# A minibinder against the arsenical resistance operon repressor

A tryptophan on a strand of the target, with several binder side chains gathered around its ring, was the most distinctive residue of this site. The target was the arsenical resistance operon repressor from Actinomycetes, and the binder was a helical miniprotein of 78 residues. All structures and binding outcomes described here came from computation, and none was measured.

Target sequence: MSEDVTIATRQRRTKAPGDADCGTDPLCCVPLGDAGFTEADAERVANVLKAMGDPARVRVLALIRGALSGEVCVGELVEPLGLSQPTVSHHLRVMTEAGLLRRERRGSWAWYSINADRLAEIRTLLA

Starting binder: SEVEELFDFSVLDEDIDDFERQMKIMRQMYKIYRKMGAENWEEIERFWEKHFGDSGMSFERMMRMAEKIFGNDPNIDQ

Computed backbone of the complex, before any changes:
């Protein structure tokens, strides 16, 4: 973090910090996090947050988080969620397409785990 | 084996999603277990490992799920 202050302004010829718009306000030039956070990053994070914005999908996250192996198959979600098959399938698809979950097929079985990189992005943004 | 004669393998080729396929597989395994009885556990387990051993799902773990899902279903034998 501290080592990137001068780099954060390099993508073009940059104005000096405190140039006309920073004046004497000590908070005017405080960097807003990592200068590399783009519109694409915001869209990706927003998509993950939208995928989390459902009580059933939060419960899915809790169930996967509680699994000792860090992953579950589809069948392990049926009883705890008490939801219909089409509904569980819908939630898993939404969460996987948003990047919130990873899906891995092993033979005839699909396994789901939390995408830790996406959660790390959210944690960093909100820290 | 008797399990192979009872198991309907067509479920593996159906155009259905992963969740529905897994549920159908587990339902069949549970019904087979109920029909053959606990004394045949090892035979049914060998069938599972032969056909689904690459799944990462042990027979014991699968049967625990099936018991929770289907153990109180009065229509399971339909």
């Amino acid at each position: 973090m501290s080592e990137d202050v001068t780099i954060a302004t390099r993508q073009r010829r940059t104005k000096a910090p405190g140039d006309a718009d920073c004046g004497t306000d000590p908070l005017c030039c405080v960097p807003l996090g990592d200068a590399g956070f783009t519109e694409a990053d915001a869209e990706r994070v927003a998509n993950v947050l939208k995928a989390m914005g459902d009580p059933a999908r939060v419960r899915v996250l809790a169930l996967i988080r509680g699994a000792l192996s860090g992953e579950v198959c589809v069948g392990e979600l049926v009883e705890p969620l008490g939801l219909s098959q089409p509904t569980v399938s819908h939630h898993l698809r939404v969460m996987t397409e948003a990047g919130l979950l990873r899906r891995e097929r092993r033979g005839s079985w699909a396994w789901y785990s939390i995408n830790a990189d996406r959660l790390a992005e959210i944690r960093t943004l909100l820290a | 084996s008797e399990v192979e004669e009872l198991f309907d393998f067509s479920v593996l080729d159906e155009d259905i999603d992963d969740f529905e396929r897994q549920m159908k597989i587990m339902r069949q395994m549970y019904k087979i277990y109920r029909k053959m009885g606990a004394e045949n556990w090892e035979e049914i387990e060998r069938f599972w490992e032969k056909h689904f051993g690459d799944s990462g799902m042990s027979f014991e773990r699968m049967m625990r799920m099936a018991e929770k899902i289907f153990g109180n279903d009065p229509n399971i034998d339909q």

That tryptophan, Trp109, began in contact with binder Gln22, Ile25, Met26, Trp48, Ser55 and Met57. Binder helix 3 also reached target Arg103, Arg105 and Val74, while helix 5 lay along the stretch from target Cys73 to Val78. Each variant was compared with the parent sequence, meaning the best design up to that point.

Variant 1. Binder phenylalanine 9 to proline, in helix 2, together with aspartate 17 to glycine, in a loop, came out ahead in the prediction. Position 9 had no lasting target contact in either form, and Gly17 gave up a hydrogen bond to target Ser89. Binder Asp18 lost its salt bridge to target Arg103, while binder Arg21 moved away from the like charge of target Arg105. These contacts did not clearly explain the gain, and neither mutation could be credited alone. Both were carried forward.

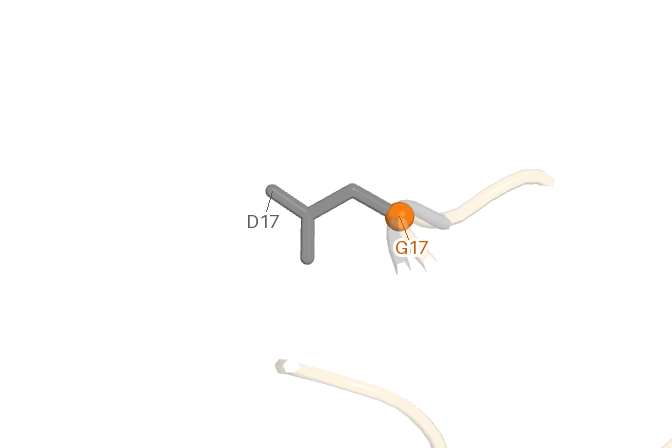
Aspartate 17 to glycine, with the old binder laid onto the new pose, the old side chain gray and the new orange; target residues, blue in close-ups, were too distant to draw. Each close-up shows one of several predicted models, with close polar atoms joined by dashes; the text follows the consensus of the predictions, so the two can differ.

Variant 2. Arginine 61 to glutamate, in binder helix 5, was predicted to be neutral. The arginine had hydrogen-bonded to target Ser69 and the Glu71 backbone, paired with Glu76 and rested against Trp111. Glutamate kept none of this, but the binder shifted and its Asp18 regained target Arg103, which may have compensated. The parent sequence stayed.

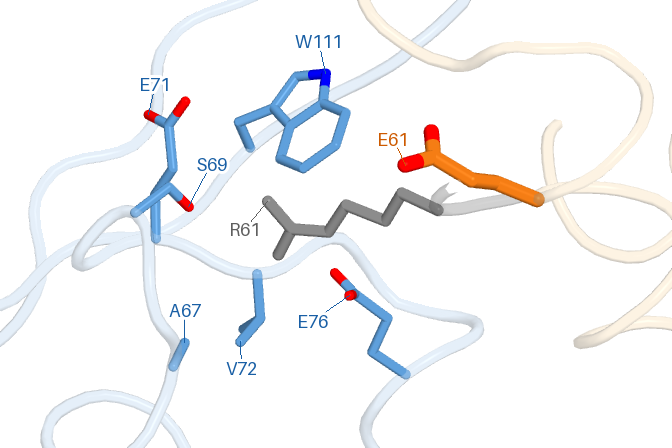
Arginine 61 to glutamate, with target Ser69, Glu71, Glu76 and Trp111.

Variant 3. Phenylalanine 19 to glutamine, in binder helix 3, left predicted affinity about the same and was not kept. The ring had lain against target Val74, Gly75 and Gln85. Glutamine touched Val74 and Ser89 and hydrogen-bonded to Tyr112, suggesting that a polar contact could make up for lost aromatic packing.

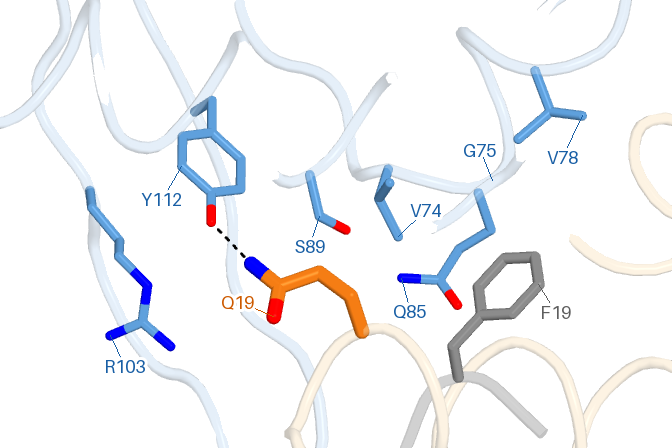
Phenylalanine 19 to glutamine, with target Val74, Gln85, Ser89 and Tyr112.

Variant 4. Arginine 61 to glutamine made the binder far less likely to bind, by the model, and was dropped. The binder could no longer be placed reliably. Losing the salt bridge to target Glu76 was an incomplete explanation, since glutamate had lost it too and been tolerated.

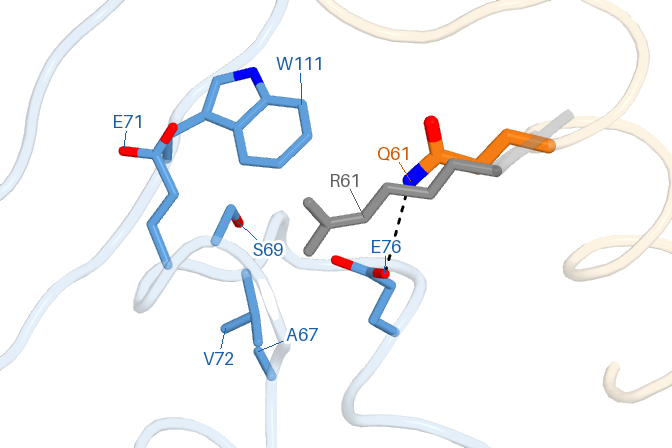
Arginine 61 to glutamine, near target Ser69, Glu71, Glu76 and Trp111.

Variant 5. With lysine 68 to leucine, in binder helix 5, predicted affinity decreased sharply, and the parent sequence stood. No dependable arrangement of the complex emerged. The lysine had only grazed target Glu79, so direct contacts did not explain the loss, although a positive charge near that acid may have mattered.

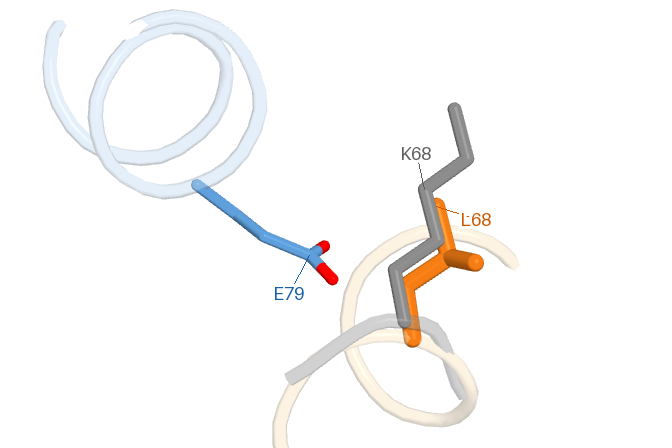
Lysine 68 to leucine, beside target Glu79.

Variant 6. With glutamine 22 to glutamate, in binder helix 3, predicted affinity increased greatly. The residue stayed against target Trp109, but its hydrogen bond moved from the backbone of Ser108 to that of Ala110. A carboxylate is a good acceptor for a backbone NH, and its charge plausibly suited this arginine-rich region. Binder Ile25 regained target Trp109 and binder Asp18 regained target Arg103, although binder Arg21 again approached target Arg105. This variant became the parent sequence.

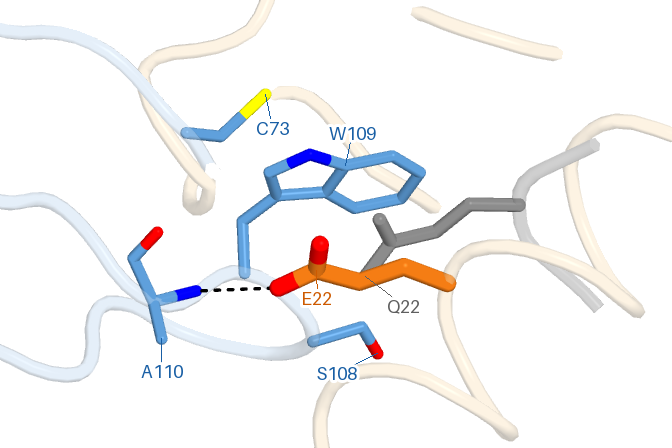
Glutamine 22 to glutamate, with target Cys73, Ser108, Trp109 and Ala110.

Variant 7. Leucine 12 to phenylalanine, in binder helix 2, came out level in the prediction and was not adopted. Both side chains merely brushed target Ser108, so the larger ring apparently found nothing more to bury.

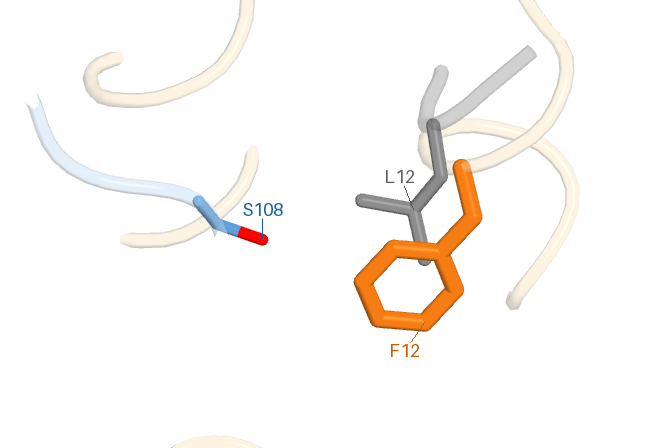
Leucine 12 to phenylalanine, beside target Ser108.

Variant 8. Arginine 21 to tryptophan, in binder helix 3, was predicted to be strongly deleterious and was discarded. It removed the like-charge pairing with target Arg105 and set a ring against target Ser108, but binder Phe52 lost its own contact with that serine. The bulky indole may have displaced a more useful interaction.

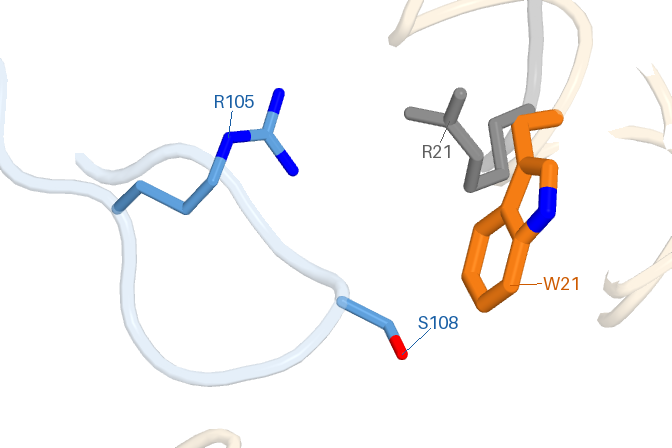
Arginine 21 to tryptophan, with target Arg105 and Ser108.

Variant 9. Aspartate 54 to glutamine, in a binder loop, was predicted to be neutral, leaving the parent sequence in place. Aspartate had skimmed target Arg106 and Gly107, and glutamine skimmed only Arg106. The negative charge seemed to contribute little at this edge.

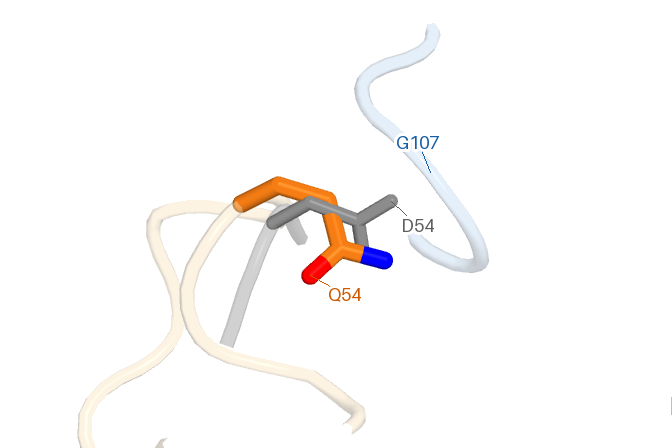
Aspartate 54 to glutamine, near target Gly107.

Variant 10. Glutamate 4 to aspartate, in binder helix 1, made no appreciable difference to predicted affinity and was not retained. The charge was conserved, and neither residue engaged the target consistently.

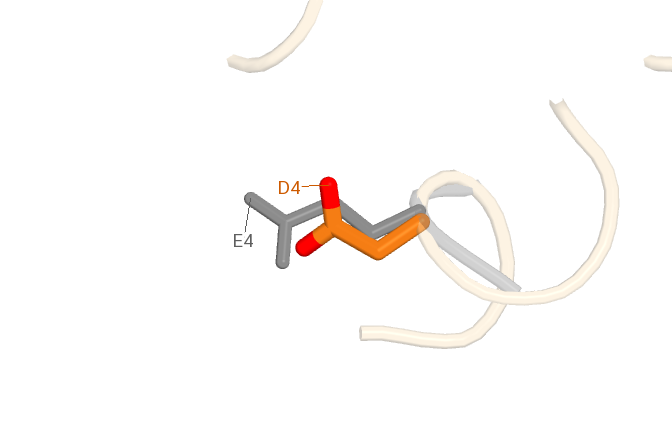
Glutamate 4 to aspartate, with no target residue near enough to draw.

Variant 11. Serine 55 to tyrosine and methionine 57 to leucine, both in the loop before binder helix 5, came out far behind in the prediction. The Ser55 backbone had hydrogen-bonded to target Trp111, and Met57 had touched both target tryptophans. Afterwards the model found no convincing placement. Either a large ring or a branched side chain could have disturbed this fit, but their effects could not be separated. Neither was kept.

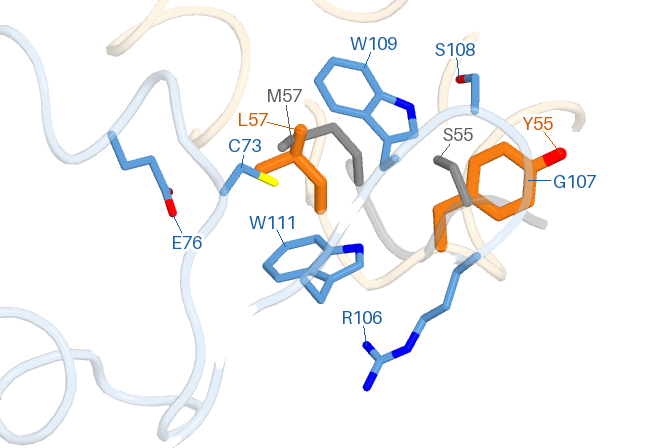
Serine 55 to tyrosine and methionine 57 to leucine, with target Ser108, Trp109 and Trp111.

Variant 12. Methionine 57 to tryptophan left the binder much less likely to bind, by the model, and was set aside. The flexible methionine had fitted against target Trp109 and Trp111, whereas the variant had no reliable docking position. A rigid indole was perhaps too large there.

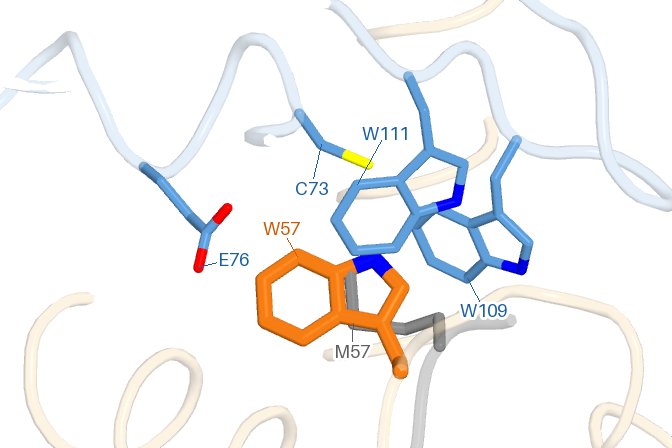
Methionine 57 to tryptophan, with target Cys73, Glu76, Trp109 and Trp111.

Variant 13. Binder arginine 61 to leucine decreased predicted affinity, so the parent sequence remained. Leucine touched target Glu76 but lacked the salt bridge, the hydrogen bonds and the Trp111 contact. A nonpolar group is a poor partner for a carboxylate, and new contacts from binder Phe19, Met23 and Lys68 apparently did not compensate.

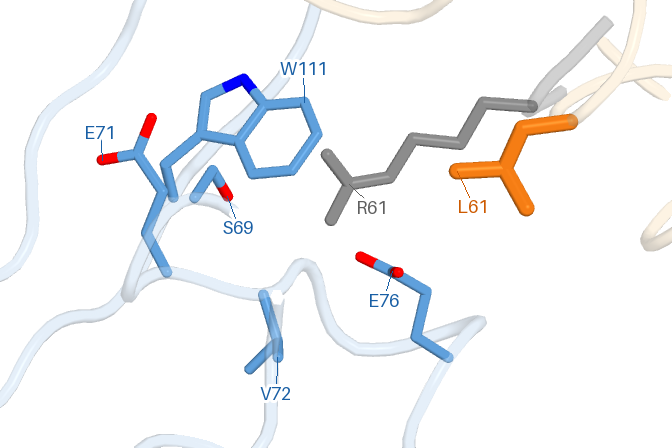
Arginine 61 to leucine, with target Ser69, Glu71, Glu76 and Trp111.

Variant 14. Binder lysine 68 to arginine was predicted to be neutral and was not carried forward. Lysine had no persistent target contact in this parent sequence, and arginine only just reached target Glu79. Set beside the leucine result, this suggested that charge or polarity mattered more than a specific contact.

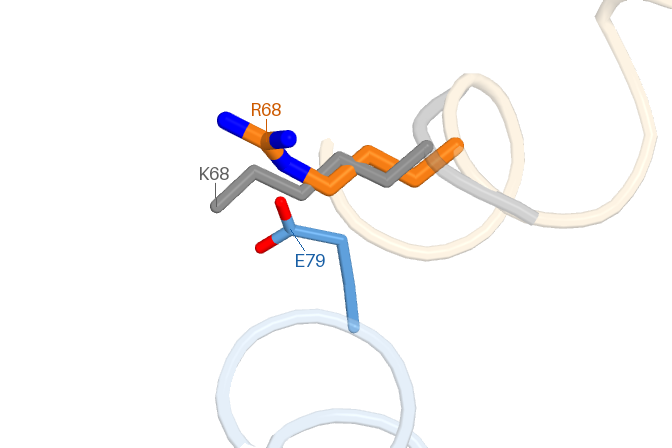
Lysine 68 to arginine, beside target Glu79.

Variant 15. Binder phenylalanine 19 to aspartate was predicted to be beneficial and entered the parent sequence. Aspartate kept the contact with target Val74, left Gln85, and hydrogen-bonded to both Ser89 and Tyr112. Glutamine had bonded to Tyr112 without a gain, albeit in an earlier parent sequence, so the Ser89 bond or the charge may have made the difference. Binder Met23, Lys68 and Ile69 also gained contacts with target Gln85, Glu79 and Gly75, respectively.

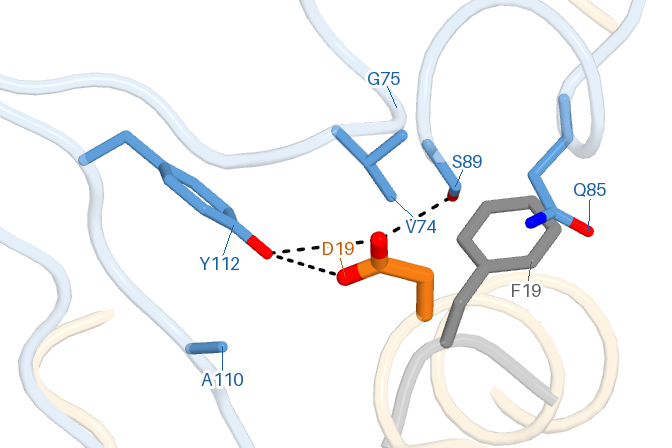
Phenylalanine 19 to aspartate, with target Val74, Gln85, Ser89 and Tyr112.

Variant 16. Binder methionine 57 to tryptophan, made in the updated parent sequence, came out far behind in the prediction and was rejected. This time the ring settled against target Cys73, Glu76 and Trp111, away from Trp109. Binder Glu22 lost its bond to target Ala110, and binder Met26 and Phe52 lost target Trp109 and Ser108. Accommodating the bulk seemed to pull the binder off this stretch, despite new contacts elsewhere.

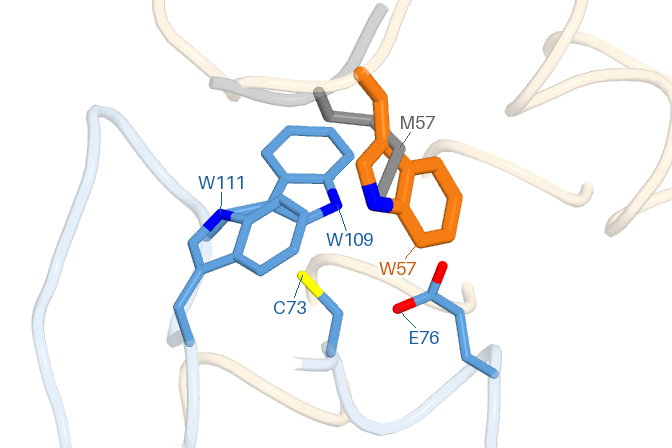
Methionine 57 to tryptophan, among target Cys73, Glu76, Trp109 and Trp111.

Variant 17. Aspartate 19 to methionine made the binder less likely to bind, by the model, and aspartate was retained. Methionine touched target Val74, Gln85 and Ser89 but gave up the hydrogen bonds to Ser89 and Tyr112, and binder Lys68 lost target Glu79. This supported the inference that those bonds were worth more than nonpolar packing.

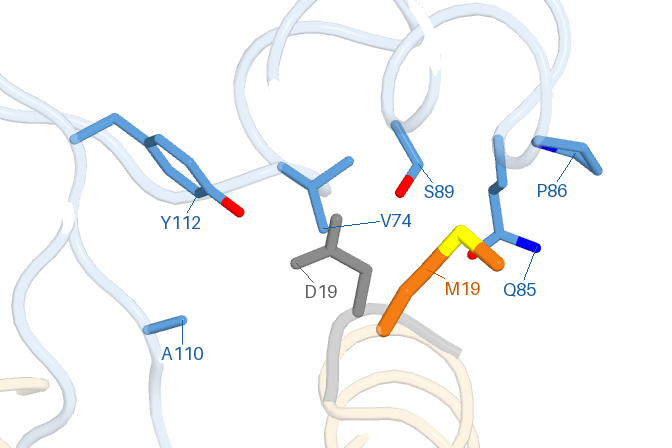
Aspartate 19 to methionine, with target Val74, Gln85, Ser89 and Tyr112.

The best design overall was variant 15, combining phenylalanine 9 to proline, aspartate 17 to glycine, phenylalanine 19 to aspartate and glutamine 22 to glutamate. It came out far ahead of the starting binder in the prediction, with a confidently modelled interface.

Final binder: SEVEELFDPSVLDEDIGDDEREMKIMRQMYKIYRKMGAENWEEIERFWEKHFGDSGMSFERMMRMAEKIFGNDPNIDQ

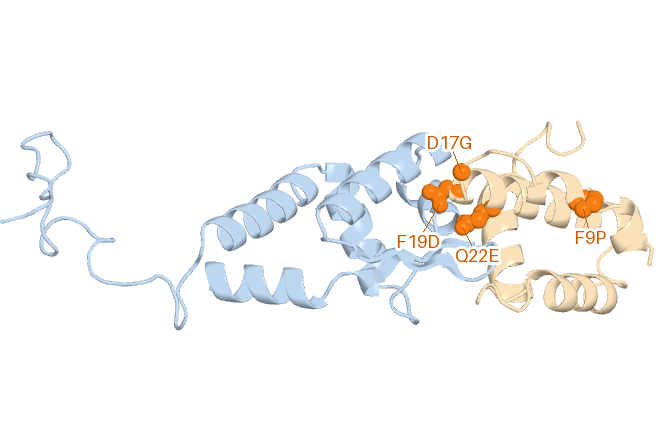
The final complex, with the target pale blue, the binder pale orange and side chains that differ from the start as orange spheres.

The predictions favored acidic side chains on binder helix 3: Glu22 at target Trp109 and the Ala110 backbone, and Asp19 at target Ser89 and Tyr112. Binder Asp18 paired with target Arg103 and Arg105, and binder Ile25, Met26 and Trp48 covered target Trp109, although those positions were never varied. The model also favored a flexible methionine at binder position 57 against both target tryptophans, arginine at 61 facing target Glu76 (glutamate was tolerated, with a shifted pose), and lysine or arginine at 68. The binder substitutions it advised against were tryptophan at 21 or 57, tyrosine at 55 combined with leucine at 57, glutamine or leucine at 61, leucine at 68, and methionine in place of Asp19.